# Fitting an antibody to a MerR family regulator

A tyrosine is the only aromatic residue in this site on a MerR family transcriptional regulator from Salipiger. The rest is mostly helical, mixing methionines with glutamates and arginines.

Target: MRIAEFARATGFPVDTLRYYEKIGLIDPPLRDSAGHRVYGDAELRWAEFLHRLRTTGMSISEMLAYARARAEGDATAPERAEMLRQHRAEVAARVANLQECLSVLDTKIATYEAMMSDAKGPDHAAPDHRDQRGTRPQAAE

Starting antibody Fv: VH: EVTLKESGPALVKPTQTLTLTCTFSGFSLSTSGVRVGWIRQPPGKALEWLANIWWFGLKDYNPSLKNRLTISKDTSKNQVVLTMTNMDPVDTATYYCARIESHRFDVWGQGTMVTVSS VL: DIQMTQSPSSLSASVGDRVTITCLASEDIRNFLAWYQQKPGKAPKLLIYAASSLESGVPSRFSGSGSGTDYTLTISSLQPEDFATYYCQQSDYVLWTFGGGTKVEIK

Backbone model:
């Protein structure tokens, strides 16, 4: 596939792919008889992996360290596994923080739903007030 | 407790090679994810990154200086060595080594002043 | 190469003032930004990493904010020990780069 199709398939802008080639994240692709870059399935799988690393928060400097280690072959597999394990731990910490945020939101939503039920349930005929009987609902924040 | 200390000559003549040693304790450069870097600061000027070395031996250099810089490690001695060739008066600076944790220099050495003059 | 433009280059403030320092990156650095404090004759000290995370032992009057290319260090109530030079630093791209520094002086 050509560079524009490859960019769409990998999720990277064309300029990003050219930069990655320049710094060694992606090997120079083969070129056709007109001099255009041509990408195959192996290049696609590698670029898709890089995109997952990048979108989950890996720096370009870390990605390049991983790529340099990978280029040395199977001898660096333990080090590469350790780099990915550390990245996974960072991602897992962010997921845990987001899950905590969801729990806070759930609690806040339940508070507002309880306030709505209290306003309706006791008196269908008097929907008014500051909560009208003198007691303020718990602050929502 | 993590500490780093720079050692080397205080005075270097133009064209000579500077060799600086960073000796550290409280961590090992064999620990996965750990890096050690070198940074310099000319008197009254901003910080400039020089080089990093990764726990598995990968090296990163400032591109403007890479022809002059060599970084190496001796994990058994808890040391990192920086060599800078062809010193010039503009290279007069305080040189720091620092531990890198997750994209930041979290612990710094006290620095060593290197003056380049005839 | 990522250029880090820090402003102002210096400022004068009184104890108790709110101080803000900005750092502009020439490209999106995706929150790979750290802030350092340096006192005369001393090594830099890490304050903030990942744009907004406070380093252990750093007072809570320091905070970092921003994203993309625009980042800010804020000191909510300046203390006598905060008179120093402050540097930002990006670590997303291979060439790690520092800002030019902001000197905070007593008024």
């Amino acid at each position: 596939m050509r560079i524009a199709e490859f960019a769409r398939a990998t999720g990277f802008p064309v300029d990003t792919l050219r930069y990655y080639e320049k710094i060694g994240l992606i090997d120079p692709p083969l070129r056709d008889s007109a001099g255009h870059r041509v990408y195959g399935d192996a290049e696609l799988r590698w670029a898709e992996f890089l995109h997952r690393l990048r979108t989950t928060g890996m720096s370009i400097s870390e990605m390049l360290a991983y790529a340099r280690a990978r280029a040395e072959g199977d001898a660096t597999a333990p080090e590469r596994a350790e780099m990915l394990r550390q990245h996974r731990a960072e991602v897992a910490a962010r997921v845990a923080n987001l899950q905590e945020c969801l729990s806070v939101l759930d609690t806040k939503i339940a508070t507002y739903e309880a306030m709505m039920s209290d306003a309706k349930g006791p008196d269908h005929a008097a929907p008014d007030h500051r909560d009208q009987r003198g007691t303020r609902p718990q602050a929502a924040e | 407790e993590v500490t780093l200390k720079e050692s080397g000559p205080a005075l270097v003549k133009p064209t000579q090679t500077l060799t600086l040693t960073c000796t550290f304790s409280g961590f090992s450069l064999s620990t996965s994810g750990v890096r050690v870097g070198w940074i310099r600061q000319p008197p009254g000027k901003a910080l400039e990154w020089l080089a990093n070395i990764w726990w598995f031996g990968l090296k990163d250099y400032n591109p403007s200086l890479k022809n002059r810089l060599t970084i190496s490690k001796d994990t058994s001695k808890n040391q990192v060595v920086l060599t800078m060739t062809n010193m010039d008066p503009v290279d007069t600076a305080t040189y720091y080594c620092a531990r890198i944790e997750s994209h930041r220099f979290d612990v710094w050495g006290q620095g060593t002043m290197v003056t380049v003059s005839s | 190469d990522i250029q880090m433009t820090q402003s102002p280059s210096s400022l004068s403030a009184s104890v108790g003032d709110r101080v803000t320092i900005t750092c502009l990156a020439s490209e999106d650095i995706r929150n790979f930004l750290a802030w350092y404090q340096q006192k005369p004759g001393k090594a830099p000290k890490l304050l903030i990493y990942a744009a907004s995370s406070l380093e252990s032992g750093v007072p809570s009057r320091f905070s970092g904010s921003g994203s993309g290319t625009d980042y800010t260090l804020t000191i909510s109530s300046l203390q006598p020990e905060d008179f120093a030079t402050y540097y930002c630093q990006q670590s997303d791209y291979v060439l790690w780069t520092f800002g030019g520094g902001t000197k905070v002086e007593i008024k």

Every structure here is predicted, and every change in binding is computed from those structures rather than measured. HC and LC mark the antibody's heavy and light chains, each numbered sequentially; residues without a prefix belong to the target. The parent sequence is the best design so far.

## The heavy-chain loops and their light-chain neighbours

Does complementarity improve with threonine in place of HC Ser32, arginine in place of both HC Trp55 and LC Ser91, and proline in place of LC Asp92? HC Ser32 meets Glu82 and Gln86, HC Trp55 rests on Glu79 and Glu82, and LC Ser91 grazes Ser59 and Ser61. LC Asp92, in CDR-L3, forms a salt bridge with Arg54 and backbone hydrogen bonds with Ile60 and Ser61.

No, predicted binding worsens greatly, and no reliable pose emerges. Proline lacks both the charge and the backbone NH of aspartate, though any of the four edits could contribute.

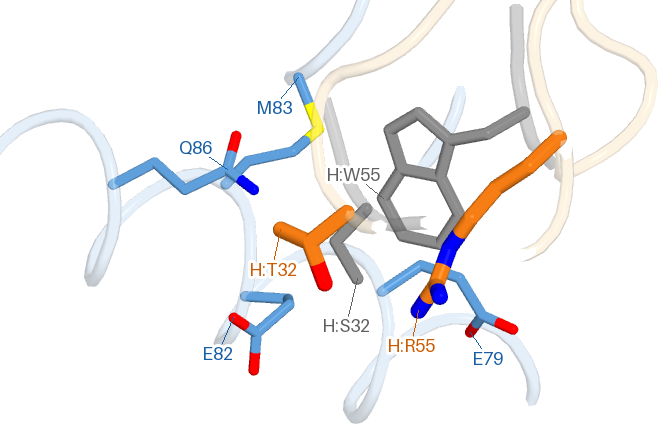
Arginine in place of HC Trp55 and threonine in place of HC Ser32, overlaid on the parent pose near Glu79, Glu82 and Gln86, with old side chains gray, new ones orange and target residues blue. In every panel, a dashed line is a polar contact in that particular model; only those that persist from model to model count as bonds in the text.

Would lysine in place of HC Gly33, a CDR-H1 residue that only brushes Gln86, disrupt binding?

No, it enhances predicted binding and joins the parent sequence. The lysine lies against Glu82 and makes a backbone hydrogen bond with Gln86, which HC Trp55 now also touches. HC Ser32 loses its contacts and LC Tyr93 leaves Ile60, but a long, positive side chain beside an acidic helix probably outweighs that.

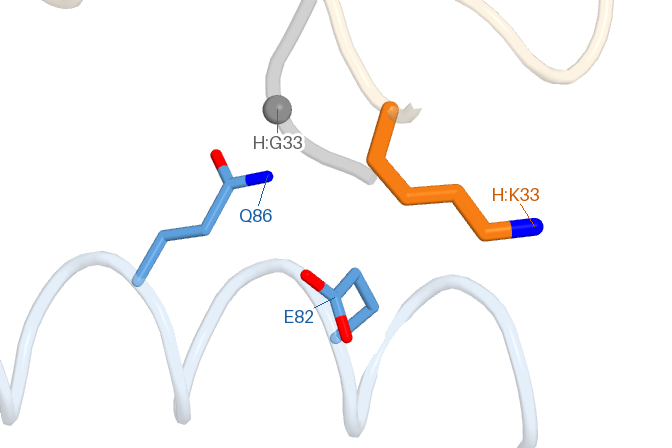
Lysine in place of HC Gly33, beside Glu82 and Gln86, with the old binder overlaid on the new pose.

What happens to recognition with aspartate in place of HC Arg35 and tryptophan in place of HC Phe56? The arginine skims Glu62; the phenylalanine, in CDR-H2, contacts Ala69, Glu79 and Met83.

Predicted recognition suffers badly, leaving the pose uncertain. An acid near Glu62 may be repelled, and the larger ring may not fit.

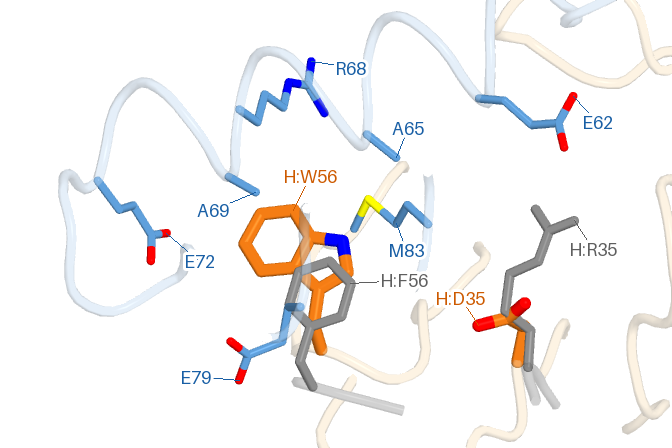
Tryptophan in place of HC Phe56 and aspartate in place of HC Arg35, with Glu62, Ala69, Glu79 and Met83.

With histidine in place of HC Arg35, threonine in place of HC Trp55, tryptophan in place of HC Leu58 and glutamine in place of LC Arg30, how does the mutant compare? HC Arg35 borders Glu62, HC Trp55 covers Glu82, Met83 and Gln86, HC Leu58 touches Ala65 and Arg68, and LC Arg30 meets Arg54.

It is predicted to bind far worse than the parent sequence. Losing the broad HC Trp55 ring may matter, but without a dependable pose the cause stays open.

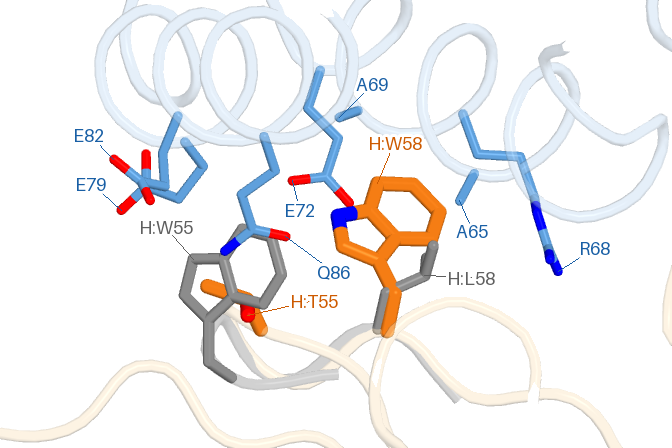
Tryptophan in place of HC Leu58 and threonine in place of HC Trp55, overlaid on the parent pose near Ala65, Arg68, Glu82 and Gln86.

## CDR-L1 and CDR-H3

Is binding predicted to strengthen or weaken with valine in place of HC Leu58, serine in place of HC His103, asparagine in place of LC Arg30 and tyrosine in place of LC Phe32? In order, the originals touch Ala65 and Arg68; Glu62; Arg54; and Met58 and Ser59.

It is predicted to weaken. The tyrosine adds hydrogen bonds to Glu62 and the backbone of Gly57 and Ser59, yet valine misses Arg68 and serine scarcely reaches Glu62. Lost packing may cost more than the new bonds repay.

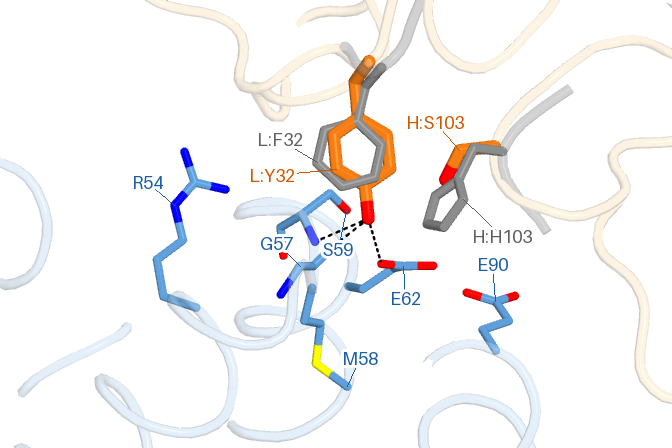
Tyrosine in place of LC Phe32 and serine in place of HC His103, near Gly57, Met58, Ser59 and Glu62.

Does asparagine in place of LC Arg30 improve complementarity by itself? The arginine lies against the similarly charged Arg54 and hydrogen-bonds to its backbone.

No, predicted binding is essentially unchanged, so the parent sequence stays. Asparagine keeps the packing, and relief from repulsion perhaps offsets the lost hydrogen bond.

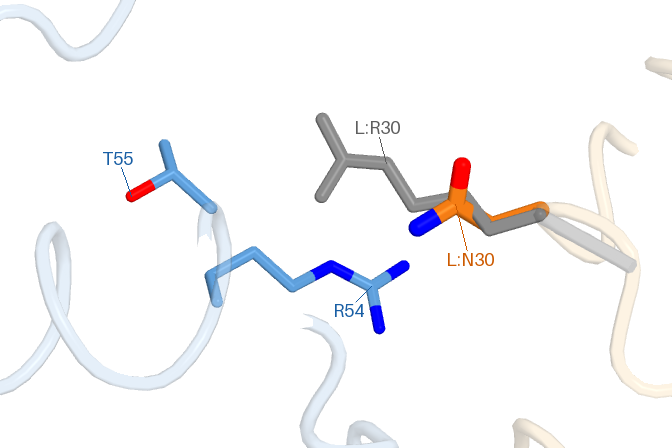
Asparagine in place of LC Arg30, beside Arg54 and Thr55.

Would serine in place of LC Asn31, which has no lasting target contact, disrupt binding?

No, modelled binding looks undisturbed. Serine finds no partner either and is not kept.

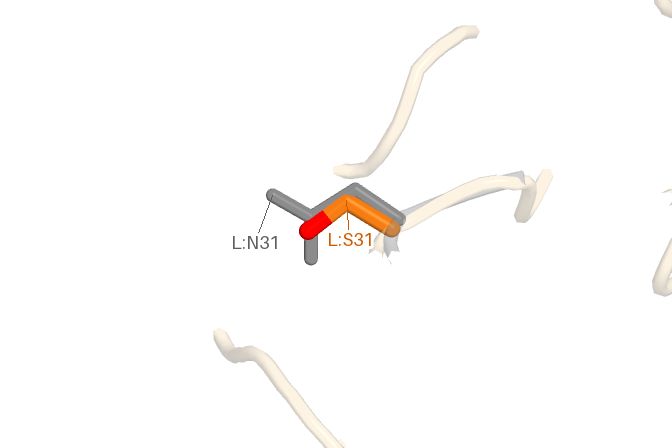
Serine in place of LC Asn31, with no target residue near enough to draw.

How does recognition respond to lysine in place of HC Glu101, glycine in place of HC Ser102, asparagine in place of LC Arg30 and isoleucine in place of LC Phe32? HC Glu101 has no steady partner, HC Ser102 hydrogen-bonds to Glu90, LC Arg30 meets Arg54, and LC Phe32 covers Met58 and Ser59.

Predicted recognition improves, and all four edits carry forward. HC Arg104 gains a salt bridge with Glu90, which HC Lys101 just reaches, while HC Gly102 grazes Glu62. LC Asn30 touches Arg54 and bonds to its backbone, and LC Ile32 rests on Ser59. A more positive CDR-H3 plausibly suits these glutamates, though no single edit can take the credit.

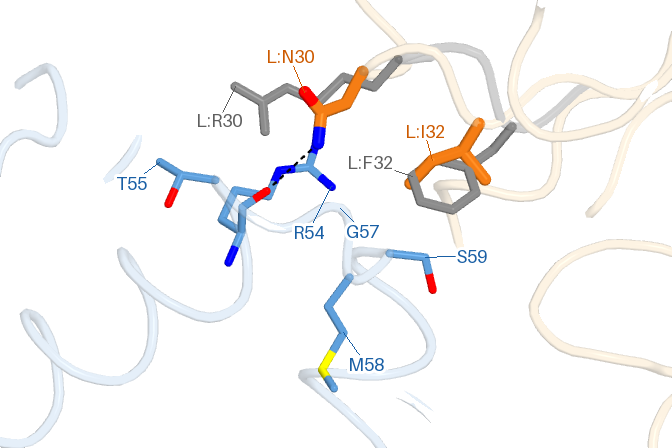
Isoleucine in place of LC Phe32 and asparagine in place of LC Arg30, near Arg54, Met58 and Ser59.

## Around target Glu62

With histidine in place of HC Arg35, the CDR-H1 residue lightly touching Glu62, how does the mutant compare?

It is predicted to bind far worse than the parent sequence. Histidine makes no steady contact, but so small a loss hardly explains the drop. Arginine's charge may help balance Glu62, which would also fit the earlier aspartate mutant.

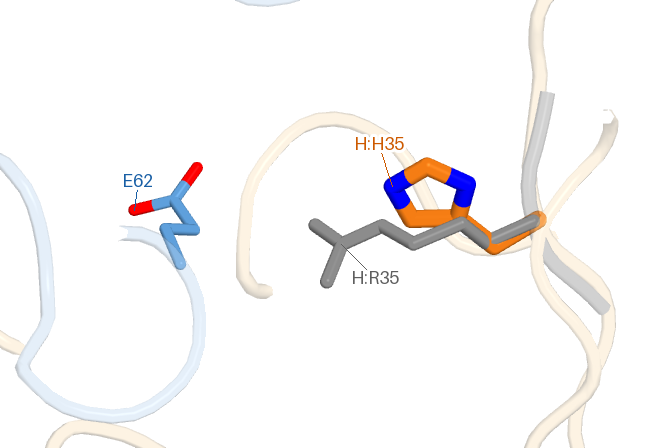
Histidine in place of HC Arg35, near Glu62.

Is binding expected to strengthen or weaken with histidine in place of both HC Arg35 and HC Phe56, lysine in place of LC Asn31 and leucine in place of LC Val94? HC Arg35 skims Glu62, HC Phe56 contacts Glu79 and Met83, LC Asn31 is unengaged, and LC Val94 touches Ser61.

It is expected to weaken sharply, with no trustworthy pose. The HC Arg35 edit could suffice, so the others cannot be judged.

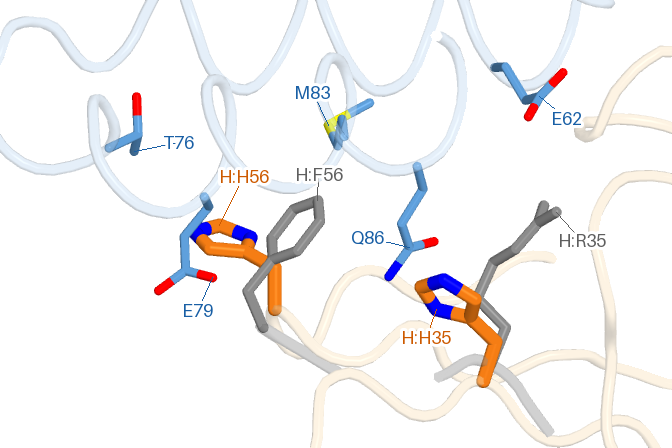
Histidine in place of HC Phe56 and HC Arg35, overlaid on the parent pose near Glu62, Glu79 and Met83.

## CDR-L3 and CDR-L2

Does isoleucine in place of LC Asp92 improve complementarity? The aspartate pairs with Arg54 and bonds to the backbone of Ile60 and Ser61.

No, computed binding worsens greatly, and the antibody cannot be placed reliably. The likely reason is that a hydrocarbon side chain can supply neither the salt bridge nor the side-chain hydrogen bond to Ile60's backbone.

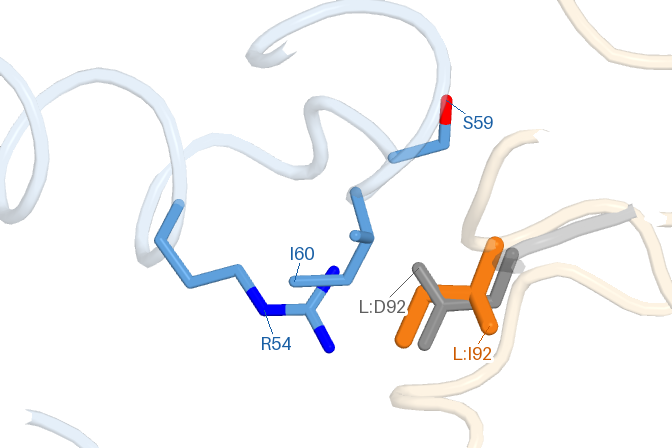
Isoleucine in place of LC Asp92, overlaid on the parent pose near Arg54, Ser59 and Ile60.

Would lysine in place of LC Ala50 and arginine in place of LC Asp92 disrupt binding? The alanine has no stable contact, while the aspartate holds Arg54, Ile60 and Ser61.

Yes, predicted binding is severely disrupted, with no convincing pose. Setting another arginine opposite Arg54 probably turns attraction into repulsion, although the lysine may contribute.

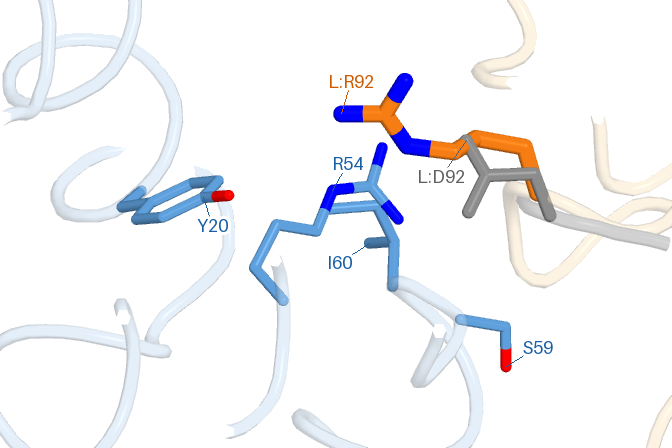
Arginine in place of LC Asp92, overlaid on the parent pose near Tyr20, Arg54 and Ile60.

What does threonine in place of LC Ser53, an unengaged CDR-L2 residue, do to recognition?

Predicted recognition looks essentially the same. Threonine makes no lasting contact either, and the parent sequence stands.

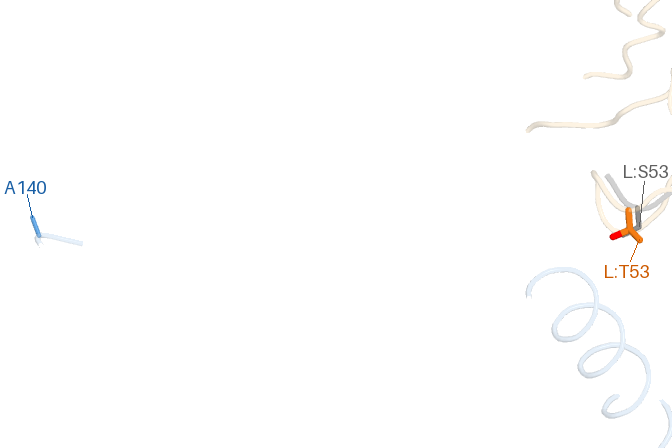
Threonine in place of LC Ser53, with Ala140.

## CDR-H3 and the surrounding loops

With tyrosine in place of HC Leu58 and phenylalanine in place of HC His103, how does the mutant compare? The leucine touches Ala65 and Arg68; the histidine hydrogen-bonds to Glu62.

It is predicted to bind worse than the parent sequence. Tyrosine adds hydrogen bonds to Glu72 and the backbone of Ala69, while phenylalanine lies against Met58, Ser59 and Glu62. Covering Glu62 without a polar partner may outweigh the gains, though neither edit is tested alone.

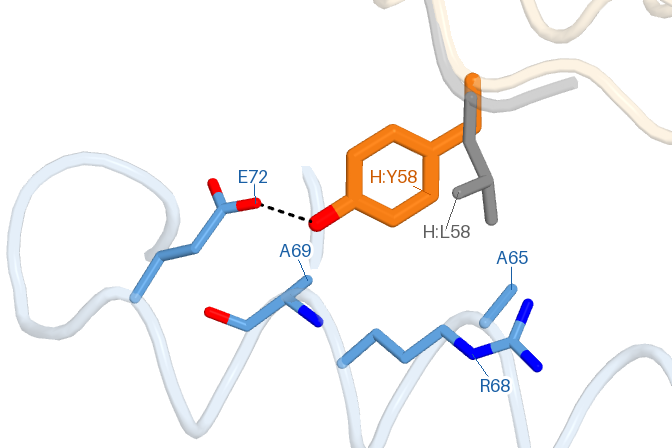
Tyrosine in place of HC Leu58, with Ala65, Arg68, Ala69 and Glu72.

Is binding predicted to strengthen or weaken with aspartate in place of both HC Gly102 and LC Asn31, leucine in place of HC Arg104 and glutamate in place of LC Asp92? HC Gly102 brushes Glu62, LC Asn31 is free, HC Arg104 pairs with Glu90, and LC Asp92 holds Arg54, Ile60 and Ser61.

It is predicted to weaken greatly. Glu90 loses its salt bridge and faces the like charge of HC Asp102. LC Glu92 still pairs with Arg54 but loses the side-chain bond to Ile60's backbone, and LC Asp31 stays free. The charge mismatch in CDR-H3 is a likely contributor.

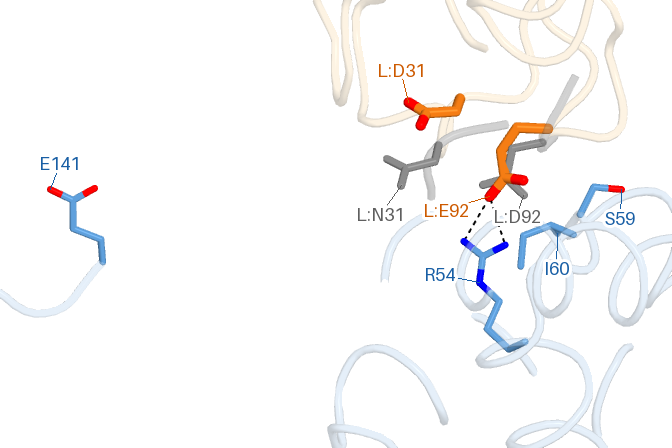
Glutamate in place of LC Asp92 and aspartate in place of LC Asn31, with Arg54, Ser59, Ile60 and Glu141.

Does complementarity improve with asparagine in place of HC His103 and phenylalanine in place of LC Tyr93? The histidine bonds to Glu62, and the tyrosine leans on Tyr19.

Yes, predicted binding improves, and both edits are kept. Asparagine hydrogen-bonds to Ser59 as well as Glu62, while phenylalanine preserves the Tyr19 contact. The added bond may explain the gain, but the edits are not separated.

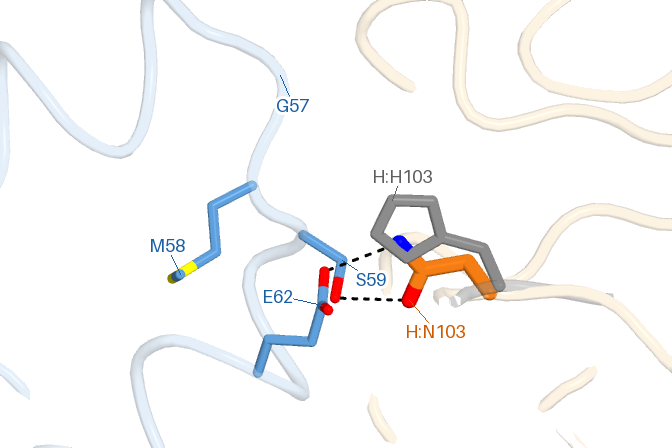
Asparagine in place of HC His103, near Gly57, Met58, Ser59 and Glu62.

## The whole interface

This last mutant is the best overall, with far better predicted binding than the start. It carries HC Lys33, HC Lys101, HC Gly102, HC Asn103, LC Asn30, LC Ile32 and LC Phe93.

Final sequence: VH: EVTLKESGPALVKPTQTLTLTCTFSGFSLSTSKVRVGWIRQPPGKALEWLANIWWFGLKDYNPSLKNRLTISKDTSKNQVVLTMTNMDPVDTATYYCARIKGNRFDVWGQGTMVTVSS VL: DIQMTQSPSSLSASVGDRVTITCLASEDINNILAWYQQKPGKAPKLLIYAASSLESGVPSRFSGSGSGTDYTLTISSLQPEDFATYYCQQSDFVLWTFGGGTKVEIK

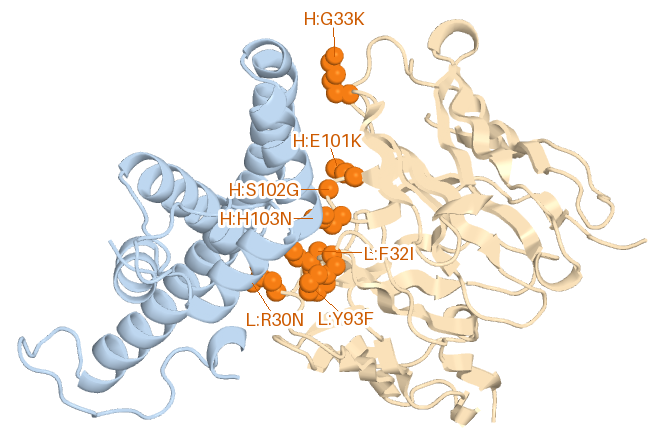
The final complex, with the target pale blue, the antibody pale orange and side chains that differ from the start as orange spheres.

The predictions favor matched charges. Single edits support aspartate at LC 92 opposite Arg54, arginine at HC 35 near Glu62, and lysine at HC 33 against Glu82. Combined edits suggest a positive CDR-H3 near Glu90 and a polar side chain at HC 103 that reaches both Ser59 and Glu62.

The modelled interface also keeps aromatic rings at HC 54 to 56 around Met83, HC Leu58 and HC Asp60 against Arg68, and a ring at LC 93 against Tyr19. The predictions argue against replacing LC Asp92 or HC Arg35, placing an acid beside Glu90, or giving up existing contacts with Glu62 and Arg68 for extra hydrogen bonds elsewhere.